Binder mutations against ribosomal protein uL24

The target is large ribosomal subunit protein uL24.

Target sequence: MANILKGDPIVIRRGKERGRRGTVKAVFPRAGMATVEGLNVVKRHTKQQTKQGSMASSQTGGILEKEAPLPISALMYVCTRCNTPTRLRRRQGPNGSQRICAKCGEPARESVKEK

Starting binder: PPNNGGYMTEAERRVLLRELRRAHERLEEAARRLGGPSEEVRRMLDFMRWLIEAGSVSRDQVEEFERFTDKVAAA

Co-folded model of the target and the binder:
Amino acid sequence: MANILKGDPIVIRRGKERGRRGTVKAVFPRAGMATVEGLNVVKRHTKQQTKQGSMASSQTGGILEKEAPLPISALMYVCTRCNTPTRLRRRQGPNGSQRICAKCGEPARESVKEK
Amino acid sequence: PPNNGGYMTEAERRVLLRELRRAHERLEEAARRLGGPSEEVRRMLDFMRWLIEAGSVSRDQVEEFERFTDKVAAA
Repeated sequence: MANILKGDPIVIRRGKERGRRGTVKAVFPRAGMATVEGLNVVKRHTKQQTKQGSMASSQTGGILEKEAPLPISALMYVCTRCNTPTRLRRRQGPNGSQRICAKCGEPARESVKEK
Repeated sequence: PPNNGGYMTEAERRVLLRELRRAHERLEEAARRLGGPSEEVRRMLDFMRWLIEAGSVSRDQVEEFERFTDKVAAA
């Protein structure tokens, strides 16, 4: 039932980022996971470029950062009208099934990928 | 320098990294039995490997990766 899409405003409900808000970056629907821009960032220290390949592109010898996936069950949509975390319902609309805020009944913010 | 880079317990981190490595191995094996990883499984494997190399992991992530691996293995 939770239909979290790319571009959705969300809040993280558990883990070290609990209570933080952000925008969904990517969704992995079969895994039930998503990445959130700027949140759950994992840092990886690069130790050394290879001896042979370092002349190719060794511009960053420091810290690499990447948003690690979070379970969608740990995310909750934040309704832009109510400004509160809410569940989404589905309703048939002119463009097929649309997501509706369970609290105010208004259509959820559309994803950037369907316009 | 990260002399306390937000890590709460070193022992828990080490345990979780071992569990993540095992989950990664299990997912690879399951994908191989099914004829290779789908695109989503491949991306999950890449994320898990990246986390292992970064040395950063959470209990929630390990649990979710294990659940996903179990689903793939059961298929």

Every structure and effect reported here comes from a computed prediction of the interface, not from measurement.

1. Problem: The starting binder, the first baseline, has no reliable placement on the target. What do E40R in its helix 2 and E64Y in its helix 3 do? Solution: The pair underperforms in silico and is dropped. Placement stays uncertain, so contacts cannot explain why.

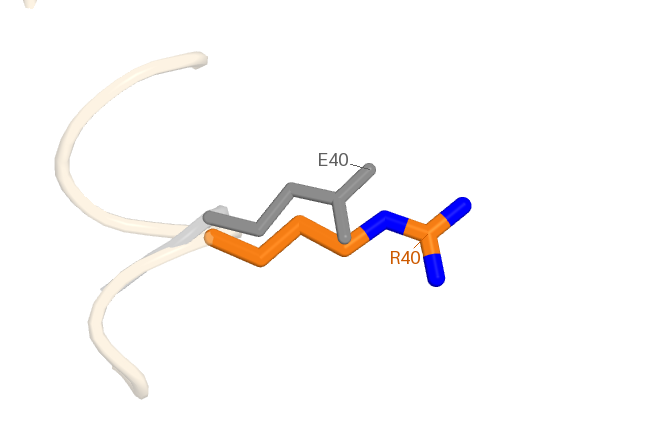
E40R, with no target residue near enough to draw; close-ups show old side chains gray, new ones orange and target residues blue. The close-ups each come from a single predicted structure, whose polar contacts are dashed; the text counts only contacts that most of the models share.

2. Problem: Binder E40 and R43, both in helix 2, have no known partners. How does E40K with R43N fare? Solution: It is a predicted loss, again without a trustworthy pose. The baseline stays.

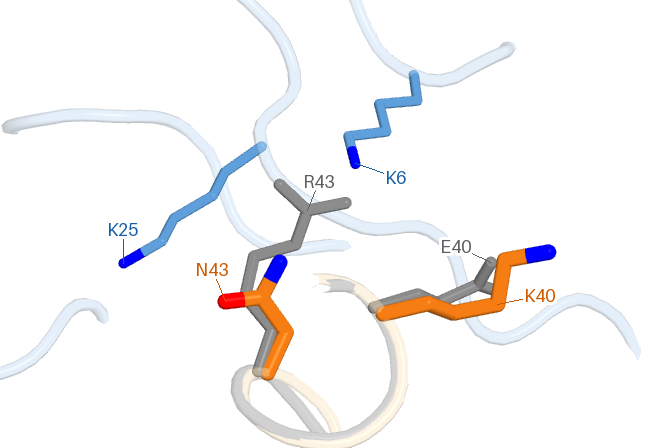
E40K and R43N, with target K6 and K25.

3. Problem: The contacts of binder W50, in helix 2, are likewise unknown. What comes of W50Y, a smaller ring bearing a hydroxyl? Solution: Tyrosine underperforms in silico and is discarded, with the docking still unresolved.

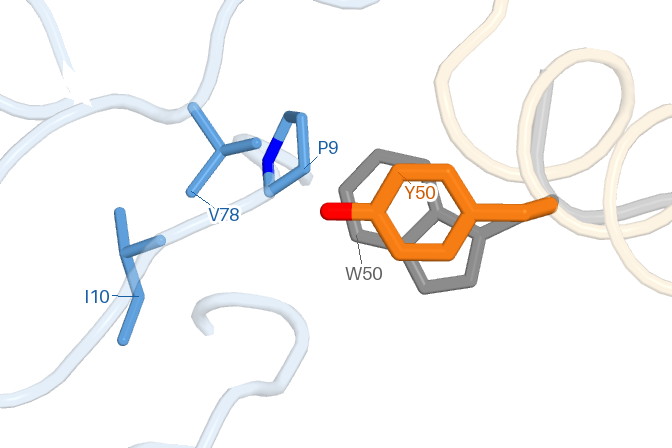
W50Y, with target P9, I10 and V78.

4. Problem: With placement still unsettled, what happens when E40H alone swaps the binder's acid for an imidazole ring? Solution: A predicted loss keeps E40 in place. No dependable contacts are available to interpret it.

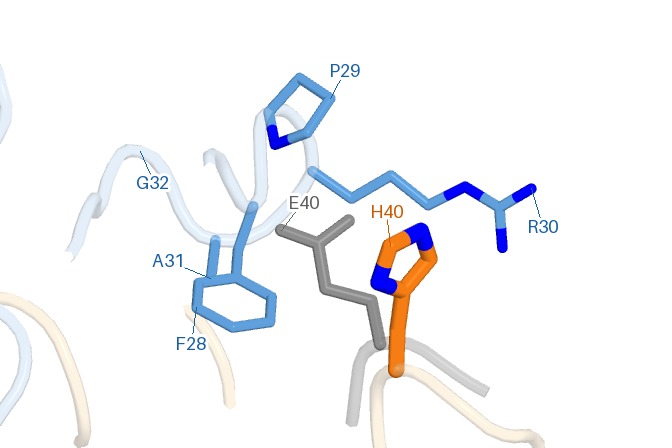
E40H, with target F28, P29, R30 and A31.

5. Problem: W50F replaces the binder's tryptophan, its partners undefined, with a plain hydrocarbon ring. What follows? Solution: A predicted gain makes this the baseline. The binder now docks convincingly, with F50 against target V42, R44, L64, E65 and K66. These strand residues offer aliphatic carbon, even in the stems of the charged side chains, and probably suit a wholly nonpolar ring better than tryptophan or tyrosine.

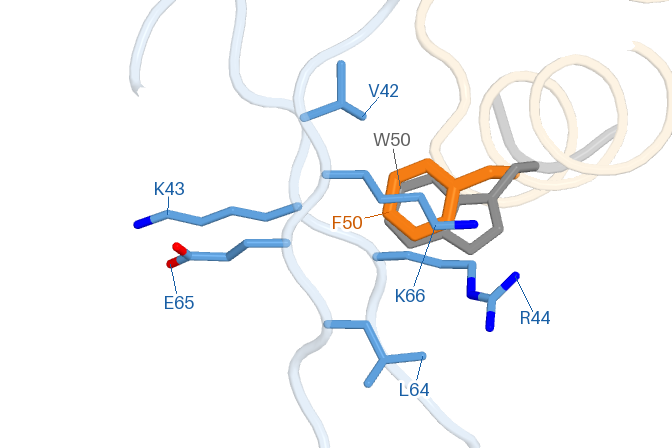
W50F, with target V42, R44, L64, E65 and K66.

6. Problem: Binder E64, in helix 3, lies against target M33. What does trimming it with E64A do? Solution: The predicted gain is large, and the mutation is carried forward. A64 still touches M33, so the likely benefit is removing charge and bulk from beside a hydrophobic side chain.

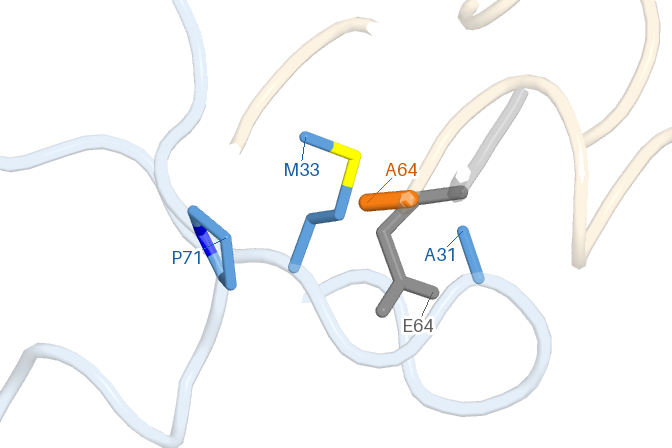
E64A, with target A31, M33 and P71.

7. Problem: Binder Q61, in helix 3, hydrogen-bonds to the backbone of target P69. How does Q61Y compare? Solution: It underperforms in silico, so Q61 stays. Tyrosine keeps that bond, adds one to target N40, and touches target M33, A68 and P69. Helix 2 also picks up contacts, but binder M44 loses target A31, and binder F47 loses target F28 and T35. The ring may push the binder into a poorer fit.

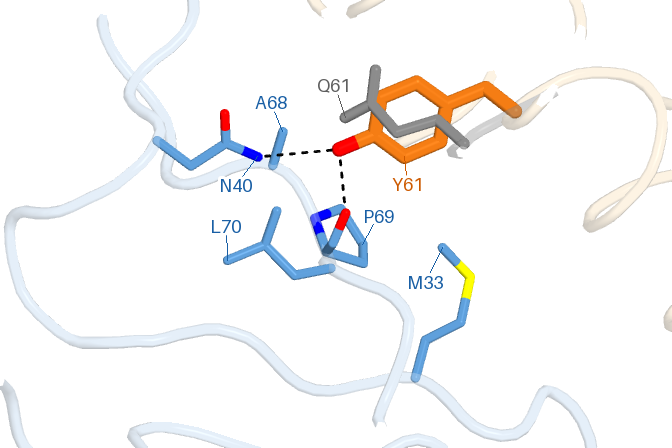
Q61Y, with target M33, N40, A68 and P69.

8. Problem: Binder F47, in helix 2, rests on target F28, T35, K66 and P69. What is the effect of F47H? Solution: The prediction is about level, and F47 stays. Histidine retains only K66 and P69, suggesting that a smaller, more polar ring suffices.

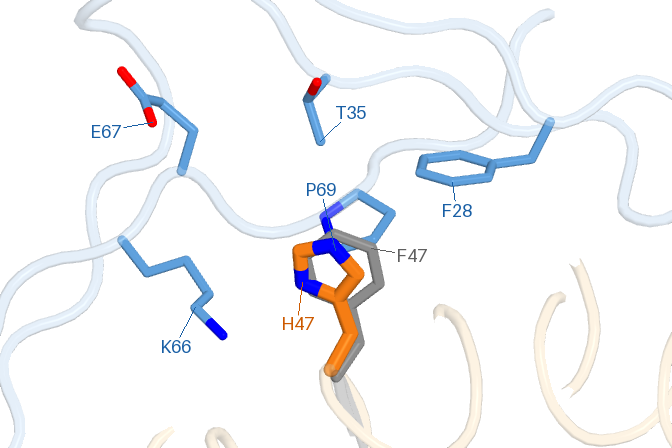
F47H, with target F28, T35, K66 and P69.

9. Problem: Binder E19, in helix 1, has no consistent partner, while L51, in helix 2, touches target V42. What do E19R and L51M do together? Solution: They outperform the baseline in silico, and both are kept. Binder M51 meets target A68 instead, and R19 stays unengaged. Flexible methionine may fit better, but neither mutation is tested alone.

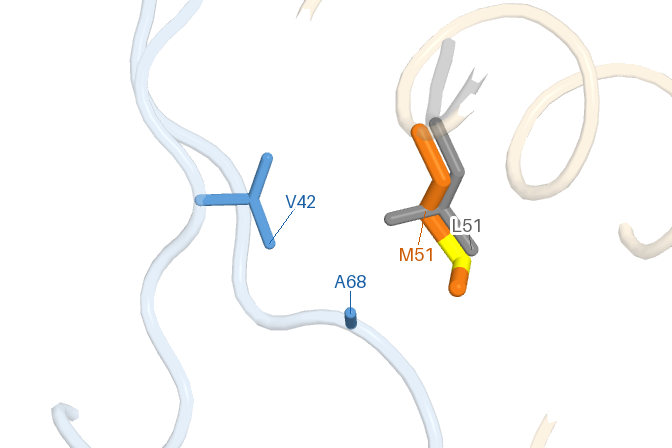
L51M, with target V42 and A68.

10. Problem: Binder F68, in helix 3, covers target R30 and A31. Does F68L matter? Solution: Little changes in silico, and F68 remains. Leucine touches only A31, and binder F65 loses target P69. An aromatic ring seems optional at position 68.

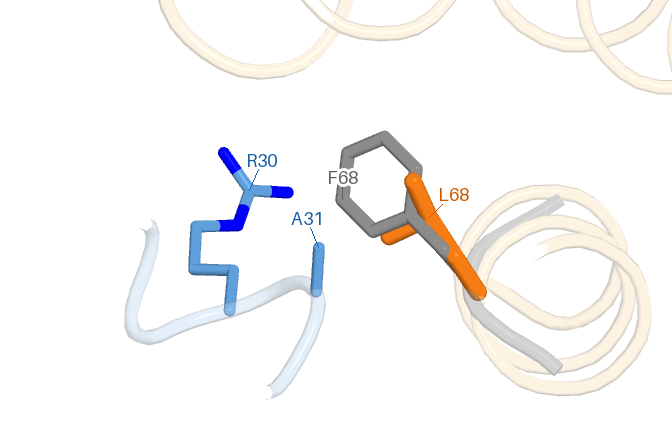
F68L, with target R30 and A31.

11. Problem: Binder E12, in helix 1, makes no lasting contact with the target. What does shortening it by E12D do? Solution: The result is a predicted tie, leaving the baseline as it is. Aspartate keeps the charge and also lacks a partner, which probably explains the indifference.

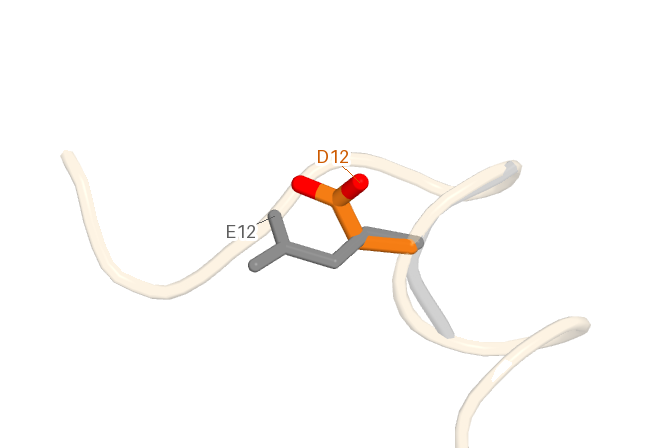
E12D, with no target residue near enough to draw.

12. Problem: Binder F65, in helix 3, sits against target M33 and P69. How does F65E fare? Solution: A large predicted loss rules it out. The binder can no longer be placed reliably, plausibly because burying a carboxylate against this nonpolar patch is costly.

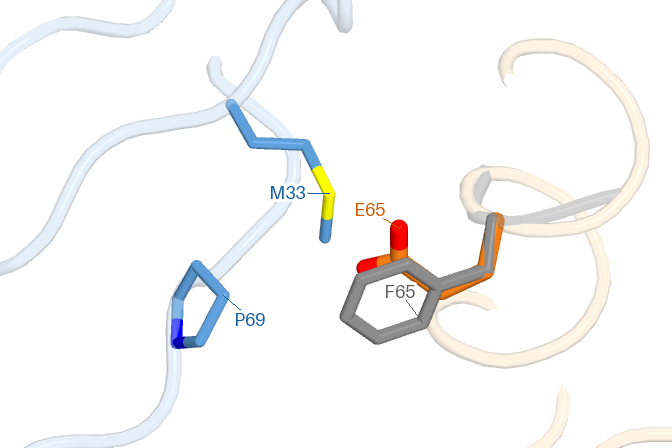
F65E, with target M33 and P69.

13. Problem: A75, in the loop ending the binder, has no regular target partner. What does A75K bring? Solution: It is roughly neutral in silico and is not adopted. The lysine lies near the positive charge of target R30, but a mobile chain end may soften any repulsion.

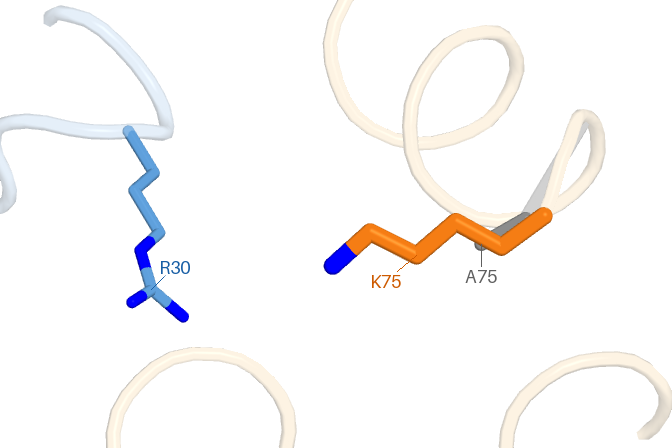
A75K, with target R30.

14. Problem: What happens when F65M replaces the binder's ring on target M33 and P69 with a flexible hydrophobic chain? Solution: The variant underperforms in silico, and F65 stays. Methionine keeps both partners, but binder M44 shifts from target A31 to M33, and binder F47 trades target T35 for A68. Hydrophobicity apparently makes it less harmful than glutamate, while the rigid ring may seat the helices best.

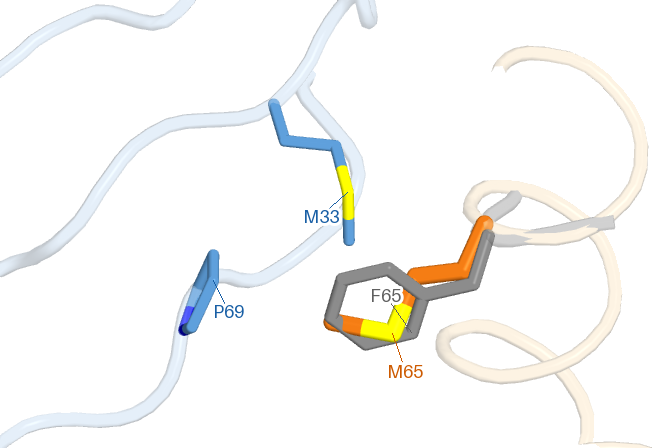
F65M, with target M33 and P69.

15. Problem: Binder R43 leans on target F28. What does removing its charge with R43Q do? Solution: The two are comparable in silico, so R43 is retained. Glutamine also reaches F28, suggesting that this contact needs no positive charge.

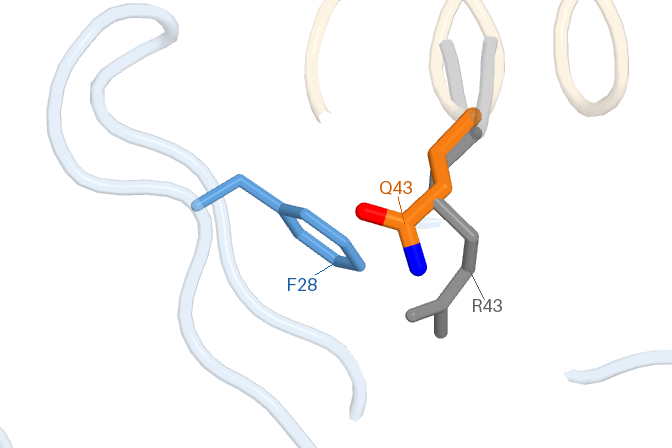
R43Q, with target F28.

16. Problem: In binder helix 3, D60 touches target P71 and forms a salt bridge with target R14, while A64 now meets target M33 and P71. What follows from D60S with A64Y? Solution: The pair underperforms by a wide margin in silico and is rejected. S60 disengages, while Y64 keeps alanine's partners. Binder M51, Q61 and F65 lose their links to target A68, P69 and M33, respectively. The missing salt bridge, crowding by tyrosine, or both could be responsible.

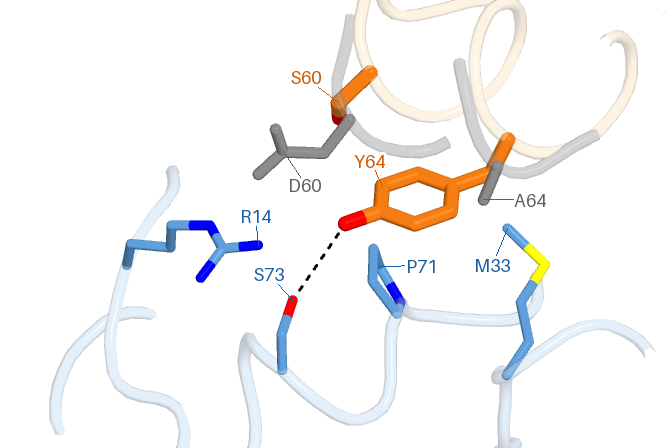
D60S and A64Y, with target R14, M33, P71 and S73.

17. Problem: In binder helix 2, R43 touches target F28 and A54 touches target R44. How do R43E and A54N fare together? Solution: They give a predicted loss, and neither is kept. Binder E43 still meets F28, but N54 moves to target V42, which binder loop residue S56 no longer touches. Asparagine may displace its neighbor, though the charge reversal could also contribute.

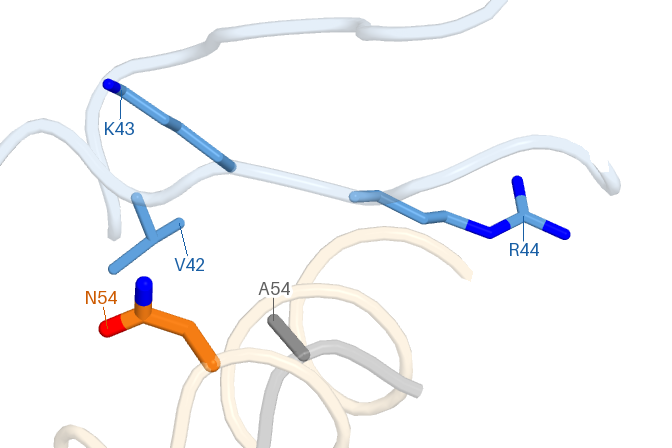
A54N, with target V42, K43 and R44.

18. Problem: Binder F47 contacts target F28, T35, K66 and P69. What does adding a hydroxyl through F47Y do? Solution: The prediction is essentially unchanged, and the baseline stands. Tyrosine keeps F28 and P69. All three rings tried here touch P69, which may be the contact that matters.

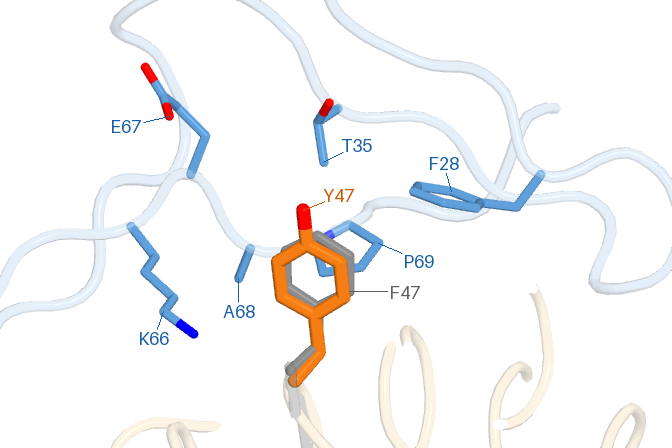
F47Y, with target F28, T35, K66 and P69.

The best design carries E19R, W50F, L51M and E64A, and far outperforms the start in silico.

Its sequence: PPNNGGYMTEAERRVLLRRLRRAHERLEEAARRLGGPSEEVRRMLDFMRFMIEAGSVSRDQVEAFERFTDKVAAA

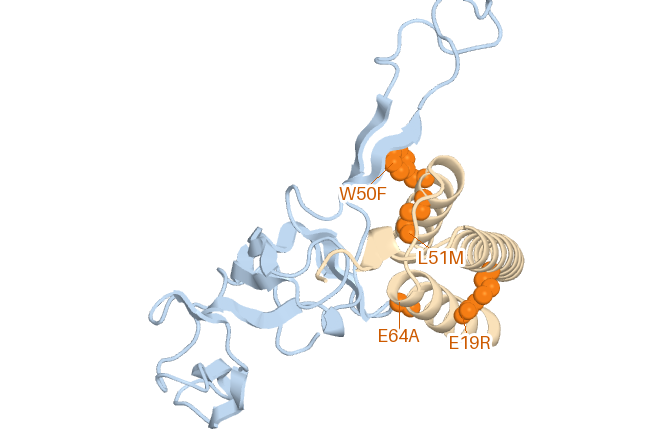
The final complex, with the target pale blue, the binder pale orange and side chains that differ from the start as orange spheres.

The predictions favor a binder that presents a closely fitted nonpolar face on helices 2 and 3. Phenylalanine is preferred at binder position 50, against the target strands around V42 and L64, and at position 65, against target M33 and P69. Small, uncharged alanine suits position 64, beside target M33 and P71. Binder M51 on target A68 is supported only in combination with R19. Position 47 accepts several rings, and position 68 accepts leucine.

Around this face, the favored model has binder Q61 bonded to the backbone of target P69, and binder E40 to the backbone of target R30 and A31. Binder D60 and E53 form salt bridges with target R14 and R44, respectively, though neither bridge is tested alone.

The predictions disfavor glutamate at binder positions 64 and 65, methionine at 65, tryptophan or tyrosine at 50, and tyrosine at 61, where extra local contacts come with a poorer overall result.